Recognition of flavodoxin by a small helical binder

A tryptophan sits on a loop of bacterial flavodoxin, offering a broad aromatic ring among serines, glycines and aspartates. This protein is the target for a minibinder of 81 residues. Every structure and binding outcome here comes from prediction, and nothing has been measured.

Target sequence: MTGIVFGTSMGNTEEAANLIAANLGIDEVLNIADVTAAELNKYDNLIIGTSTWGSGDLQDDWDAFDWDGLNVQGKTVALFGMGDSSSYSDTYCDAMGIIYEKLSQKGANIVGAISSDGYEFDESKAVKDGKFVGLALDADNDSDKTEDRIKTWVEMIRPNFA

Starting binder sequence: PVISEELREILEEVVRELRAGPPDDVEHIVRVAKKYRKAVVKEIKVFKTSEEQYRALAEFFEEEGLDSGAEELFLLAPFEH

Structure prediction before any mutation:
Amino acid sequence: MTGIVFGTSMGNTEEAANLIAANLGIDEVLNIADVTAAELNKYDNLIIGTSTWGSGDLQDDWDAFDWDGLNVQGKTVALFGMGDSSSYSDTYCDAMGIIYEKLSQKGANIVGAISSDGYEFDESKAVKDGKFVGLALDADNDSDKTEDRIKTWVEMIRPNFA
Amino acid sequence: PVISEELREILEEVVRELRAGPPDDVEHIVRVAKKYRKAVVKEIKVFKTSEEQYRALAEFFEEEGLDSGAEELFLLAPFEH
Repeated sequence: MTGIVFGTSMGNTEEAANLIAANLGIDEVLNIADVTAAELNKYDNLIIGTSTWGSGDLQDDWDAFDWDGLNVQGKTVALFGMGDSSSYSDTYCDAMGIIYEKLSQKGANIVGAISSDGYEFDESKAVKDGKFVGLALDADNDSDKTEDRIKTWVEMIRPNFA
Repeated sequence: PVISEELREILEEVVRELRAGPPDDVEHIVRVAKKYRKAVVKEIKVFKTSEEQYRALAEFFEEEGLDSGAEELFLLAPFEH
């Protein structure tokens, strides 16, 4: 059983989560503000989404979350993250990178890395060896690309979430 | 933190527009926040940390006596992305 979990303050990450859910046919879409680590531990696999706060900080609800209580050892996890490639080009999608590091340290099998080709930004904690660790999205500058980026990404990760 | 004259002028305009509507009109507050987002972000980038940037805006709004609910909603837009 796969759950989609997002953290958002203004709703852009929730909109992305709902589109991903629709494309994958997943019914379980949760706001991290409304669930506990114990509730998330019941899922076999997770798709985790976040916005970025300010100059590269973790979104508030994810920052407050009980990471120590989360068990993702050996689970398949895919990430998606929001950023503003124009106004915050030097911290683009940094919260997704922060979450990647936390999940890696907890032994998650993180899938869904994408090429950074076609993205314009200066720096990102979410980039490892020229690839985003998950799906990077930009509701502030590239909202017209969101639907296609999600569709392409979902086709790539679908085998991991059968 | 000390804000520039450019930022002060922008924020004075923000306060005027916010006060042109009810202090609990969420749609109005969000509209004004979106209208000024890029200009505000550009000017607060002289401060290096998100904490300094946030405090610079919050102190201005508190000095102006802006309703705390309106301030809280407005401040999401410059920082959430």

The target's tryptophan is W53, with M10 and Y88 on nearby loops. The binder meets these loops with its second, third and fourth helices and a short tail. Each mutant is built on the running best, initially the starting design.

The first mutant swaps Y to F at position 54, in the third helix, and L to Y at position 76, in the fourth. Both old residues rest against the target's W53, and the leucine also touches its M10. In a word, the prediction is worse. Both new rings meet W53, but position 76 loses M10. That loss or the missing hydroxyl at position 54 may be responsible.

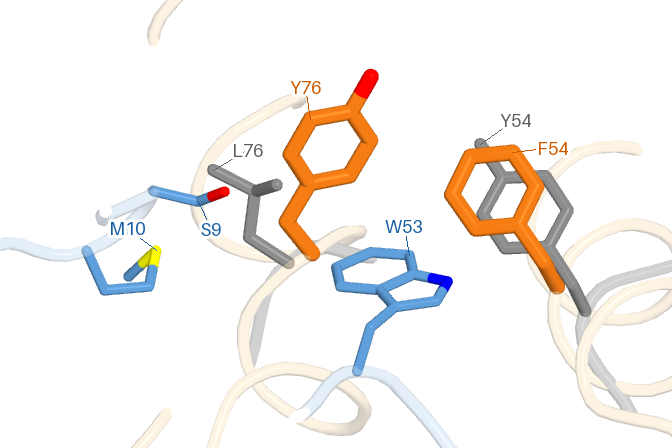
L to Y at position 76 and Y to F at position 54 near target S9, M10 and W53, with old side chains gray, new ones orange and target residues blue. Dashes in these pictures mark polar contacts in a single prediction; some don't hold up in repeat predictions, and the text doesn't count them.

The next mutant swaps F to L at position 61, which has no lasting target contact, and F to M at position 79, whose ring lies against target W53 and G54. Introducing the pair greatly raises predicted affinity, and it becomes the running best. Binder M79 keeps the W53 contact and a backbone hydrogen bond to G54, while binder S50 gains a bond to the backbone of W53. Flexible methionine may fit this loop better, though the leucine could help by adjusting the binder's own packing.

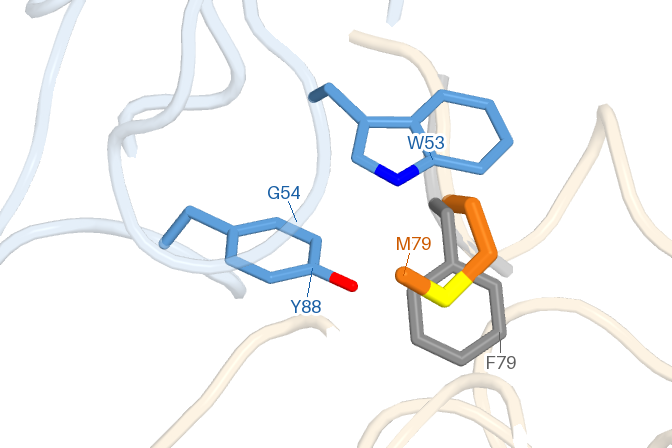
F to M at position 79, with target W53, G54 and Y88.

R to L at position 37, in the second helix, comes with P to E at position 78, in the fourth. The arginine forms salt bridges with target D84 and D140, and the proline's backbone bonds to target Y88. Relative to the running best, this mutant is expected to bind far worse. It cannot be placed reliably on the target. Losing a positive charge and adding a negative one plausibly suits this acidic surface poorly.

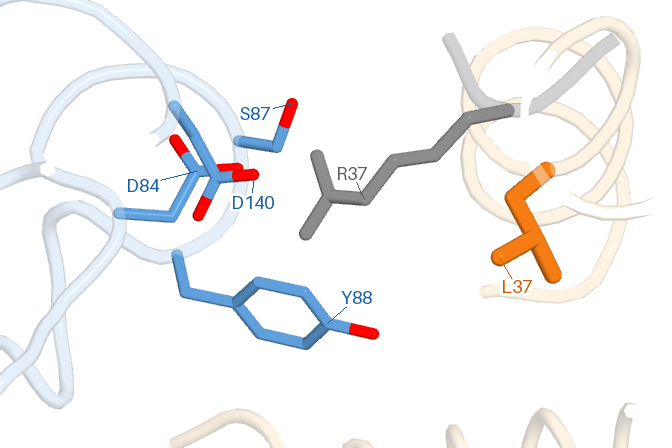
R to L at position 37, overlaid on the earlier design's pose, with target D84, S87, Y88 and D140.

Another mutant combines V to N at position 2, L to E at position 76 and H to P at position 81. The valine has no regular partner, the leucine touches target S9, M10 and W53, and the histidine nestles among target T52, G83, D84 and Y88. Introduced into this binder, the swaps are a large predicted setback. No dependable binding arrangement emerges. Proline lacks both a backbone NH and histidine's polar ring, so it may undo the tail's hydrogen bonds, though its effect is not isolated.

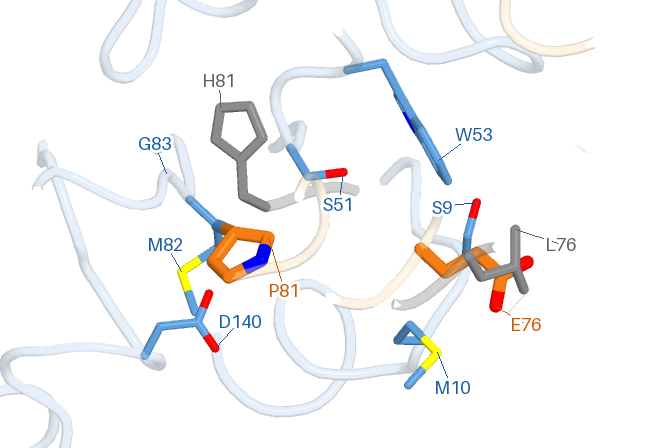
H to P at position 81 and L to E at position 76, with target M10, W53 and G83.

I to Y at position 44 is paired with E to D at position 80. The isoleucine only grazes target Y88, whereas the glutamate hydrogen-bonds to target S9, S51 and the backbone of M10. Think of the pair as a large downgrade to predicted binding. The binder's placement is uncertain, so the contacts cannot say whether the bulkier ring or the shorter acid is at fault.

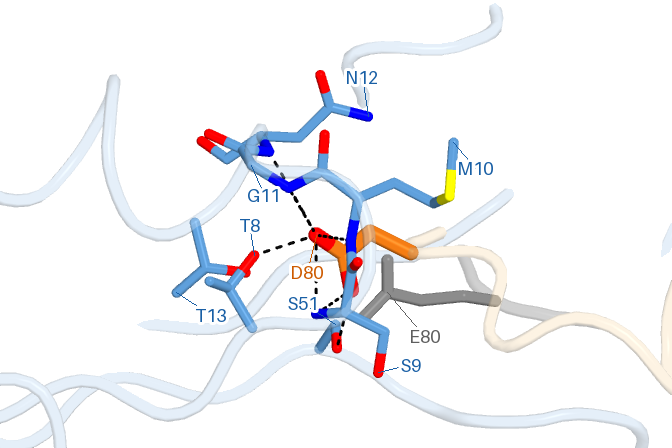
E to D at position 80, with target S9, M10 and S51.

Next come Q to A at position 53, L to M at position 76 and E to T at position 80. The binder's glutamine bonds to target S55, while its leucine and glutamate both touch target S9, M10 and W53. The combined change hurts modelled binding. Alanine loses S55, methionine retains only M10, and threonine touches S9 and M10 without the glutamate's hydrogen bonds. Binder S50 also loses its bond to W53, and these losses may add up.

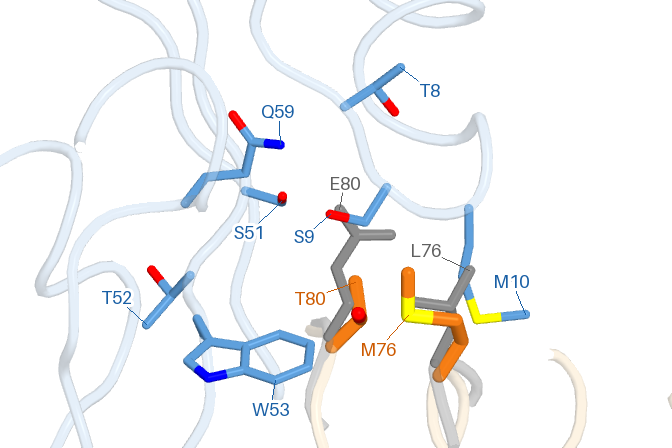
E to T at position 80 and L to M at position 76, with target S9, M10, S51 and W53.

A related mutant carries S to V at position 50, P to I at position 78 and E to T at position 80. On the target, the serine bonds to W53, S55 and D57, the proline to Y88, and the glutamate to S9, M10 and S51. Summed up in a word, the computed effect is neutral, and the running best stands. Valine lies against W53, G54, S55 and D57, isoleucine keeps the backbone bond, and threonine again gives up the glutamate's bonds. The valine's packing and new contacts from binder R37 and K38 may compensate.

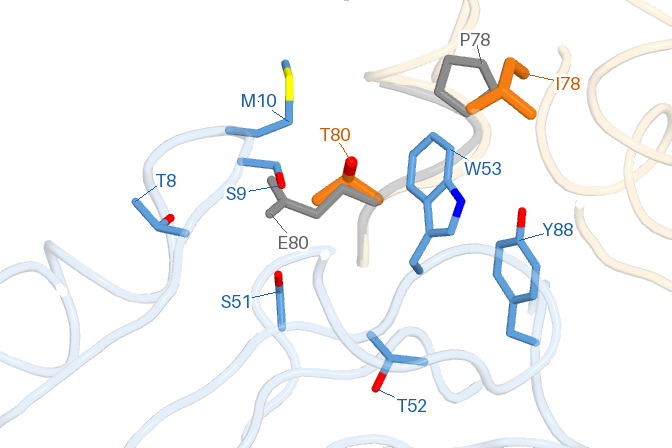
E to T at position 80 and P to I at position 78, with target S9, M10, W53 and Y88.

Y to E at position 54 accompanies M to F at position 79, both replacing residues that lean on target W53. Introducing them sharply lowers predicted affinity. The glutamate touches and hydrogen-bonds to W53, and the phenylalanine regains its earlier contacts, but binder S50 loses its bond to W53. Undoing the methionine swap may cost something, as may putting a charge where an aromatic ring met the tryptophan.

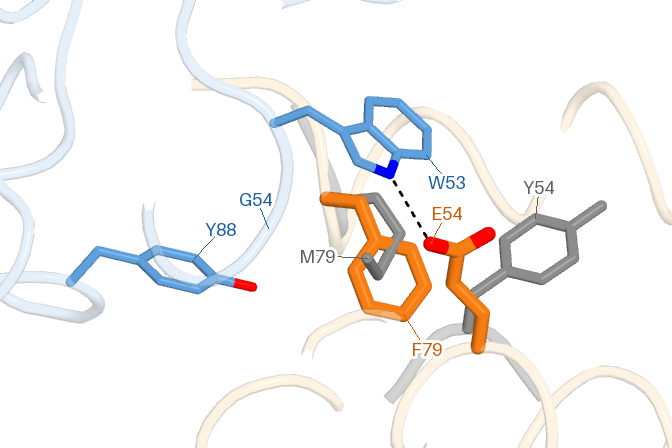
M to F at position 79 and Y to E at position 54, with target W53, G54 and Y88.

The fourth helix then receives S to P at position 68, L to E at position 76 and P to L at position 78. The serine makes no persistent contact, the old leucine touches target S9, M10 and W53, and the old proline bonds to target Y88. Relative to the running best, this mutant is predicted to bind better, and it takes over. Binder L78 keeps the backbone bond, while E76 sits near the like charge of target D60, which is hardly an obvious benefit. Binder K45 slips off target Y88, but binder R37 settles against S87 and Y88, and binder K38 bonds to target S86. The same shift accompanies isoleucine at position 78, suggesting that replacing proline helps reseat the second helix.

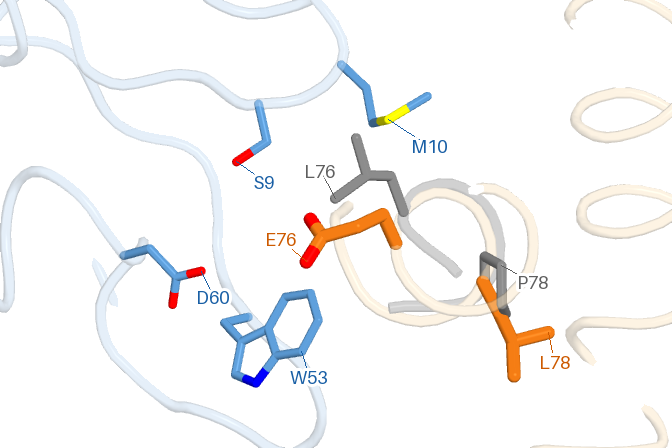
L to E at position 76 and P to L at position 78, with target S9, M10, W53 and D60.

The following mutant has A to I at position 77, L to F at position 78 and E to F at position 80. On the target, the alanine brushes M10, the leucine bonds to Y88, and the glutamate bonds to S9, M10 and S51. In this binder, the swaps are a setback for computed binding. Binder I77 presses on M10 and F78 keeps the backbone bond, while F80 touches target S9, W53 and D60 without hydrogen bonds. The added nonpolar bulk apparently fails to repay the lost polar contacts.

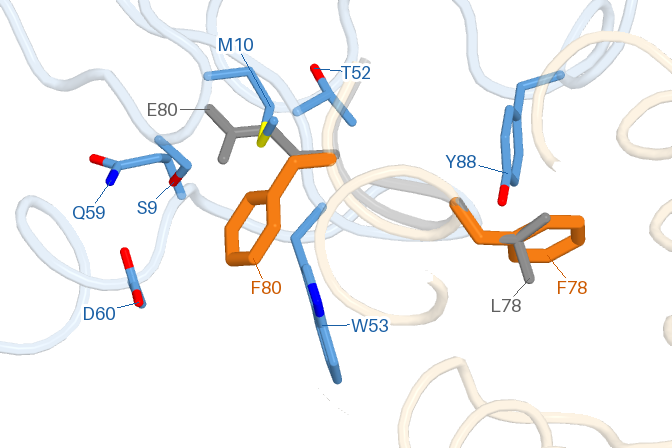
E to F at position 80 and L to F at position 78, with target S9, W53, D60 and Y88.

V to L at position 15 alters a first-helix residue with no stable target contact. Think of it as a neutral swap for predicted binding, and one that is not kept. Leucine does not engage the target either, which likely explains the indifference.

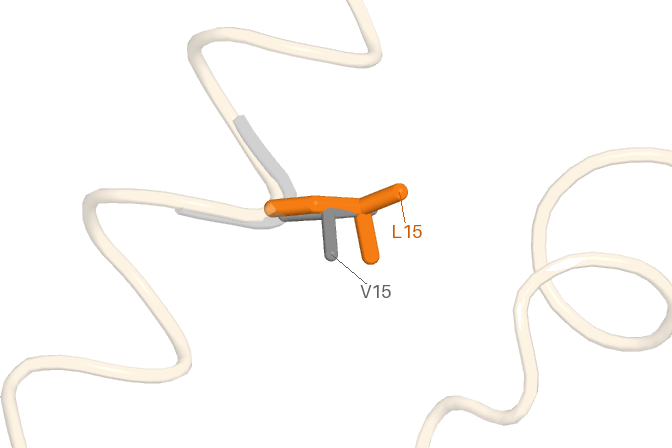
V to L at position 15, with no target residue near enough to show.

E to D at position 80 now appears alone, shortening the side chain that bonds to target S9, M10 and S51. The change is neutral for modelled binding, and glutamate stays. Aspartate loses the bond to the S9 backbone but keeps those to M10 and S51, which seems sufficient. This casts suspicion on the tyrosine at position 44 in the earlier pairing, although the surrounding binder has since changed.

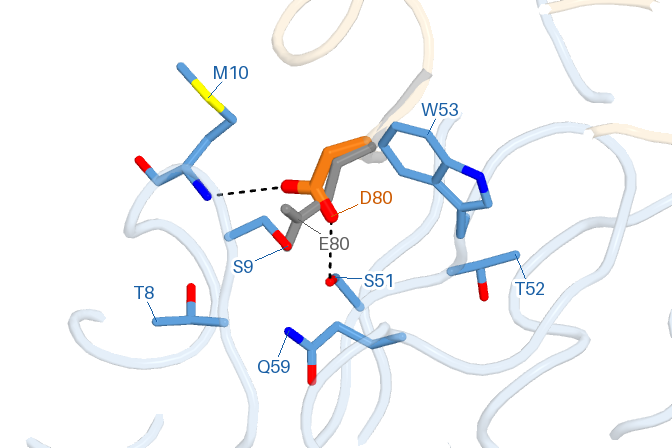
E to D at position 80, with target S9, M10, S51 and W53.

Y to L at position 54 is joined by M to Q at position 79. Both old residues touch target W53, and the methionine also meets target G54. Summed up briefly, the prediction is far worse. Glutamine preserves the methionine's contacts, but leucine no longer holds W53. The missing ring is a likely cause, though a more polar neighbor for the tryptophan could contribute.

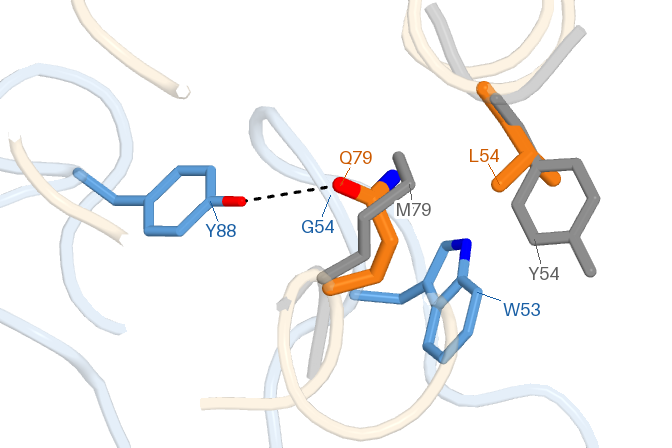
M to Q at position 79 and Y to L at position 54, with target W53, G54 and Y88.

H to Y at position 81 changes the terminal residue, whose ring lies among target T52, G83, D84 and Y88. Introducing it raises expected affinity, giving a new running best. Tyrosine keeps that packing and the backbone bond to T52, adds packing against target G54, and trades a hydrogen bond to D84 for bonds to the side chain and backbone of target T91. Binder E80 also gains target T8, while binder K38 loses its bond to S86. The longer, hydroxyl-tipped side chain probably reaches partners that histidine cannot.

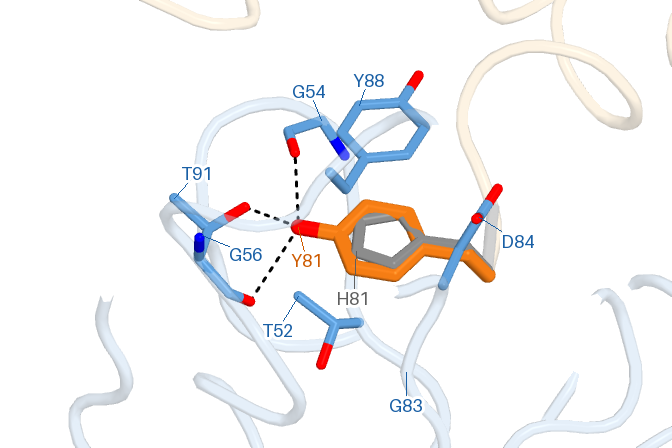
H to Y at position 81, with target T52, G54, D84, Y88 and T91.

E to L at position 71 removes a fourth-helix charge that has no consistent target partner. Relative to the running best, the mutant is predicted to bind about the same, and it is not carried forward. Leucine finds no partner either, so the position probably matters little to recognition.

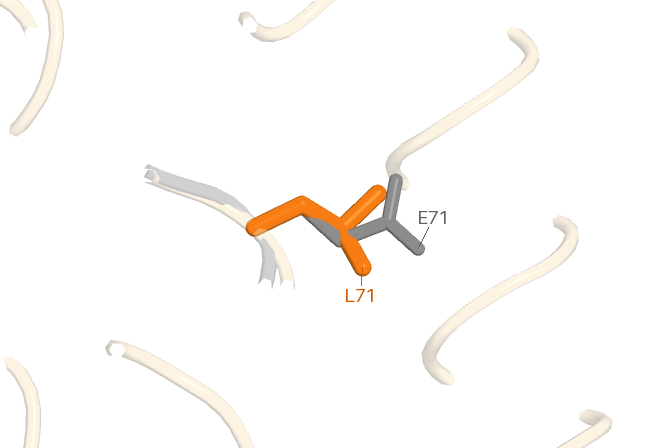
E to L at position 71, with no target residue within drawing range.

The best design overall is the mutant that introduces H to Y at position 81. It inherits F to L at position 61, S to P at position 68, L to E at position 76, P to L at position 78 and F to M at position 79. Its interface is modelled with confidence, and it is predicted to bind far better than the start.

Final binder sequence: PVISEELREILEEVVRELRAGPPDDVEHIVRVAKKYRKAVVKEIKVFKTSEEQYRALAEFLEEEGLDPGAEELFLEALMEY

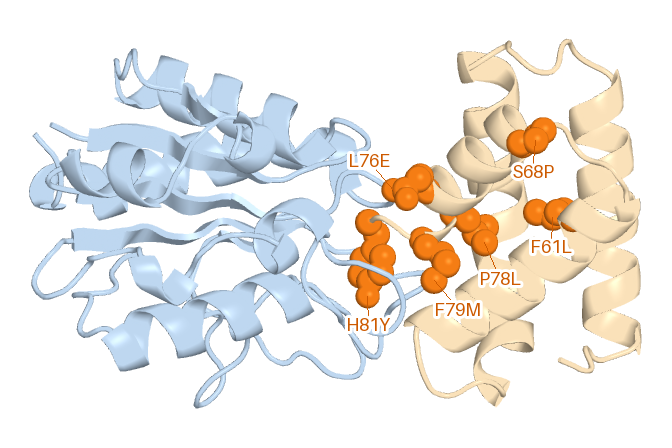
The final complex, with the target pale blue, the binder pale orange and side chains that differ from the start as orange spheres.

The predictions favor a binder that flanks target W53 with an aromatic ring at position 54, preferably tyrosine, and methionine at 79, though both preferences come from combined swaps. The clearest evidence supports tyrosine at binder position 81, lying against target Y88 and reaching T91. At binder position 80, either acid can bond to target M10 and S51, whereas threonine seems to need compensation elsewhere. Arginine at binder position 37 complements target D84 and D140, and position 78 bonds through its backbone and accommodates leucine. The predictions disfavor combinations that remove that arginine, strip the ring from position 54, or put tyrosine at 44, phenylalanine at 80 or proline at 81.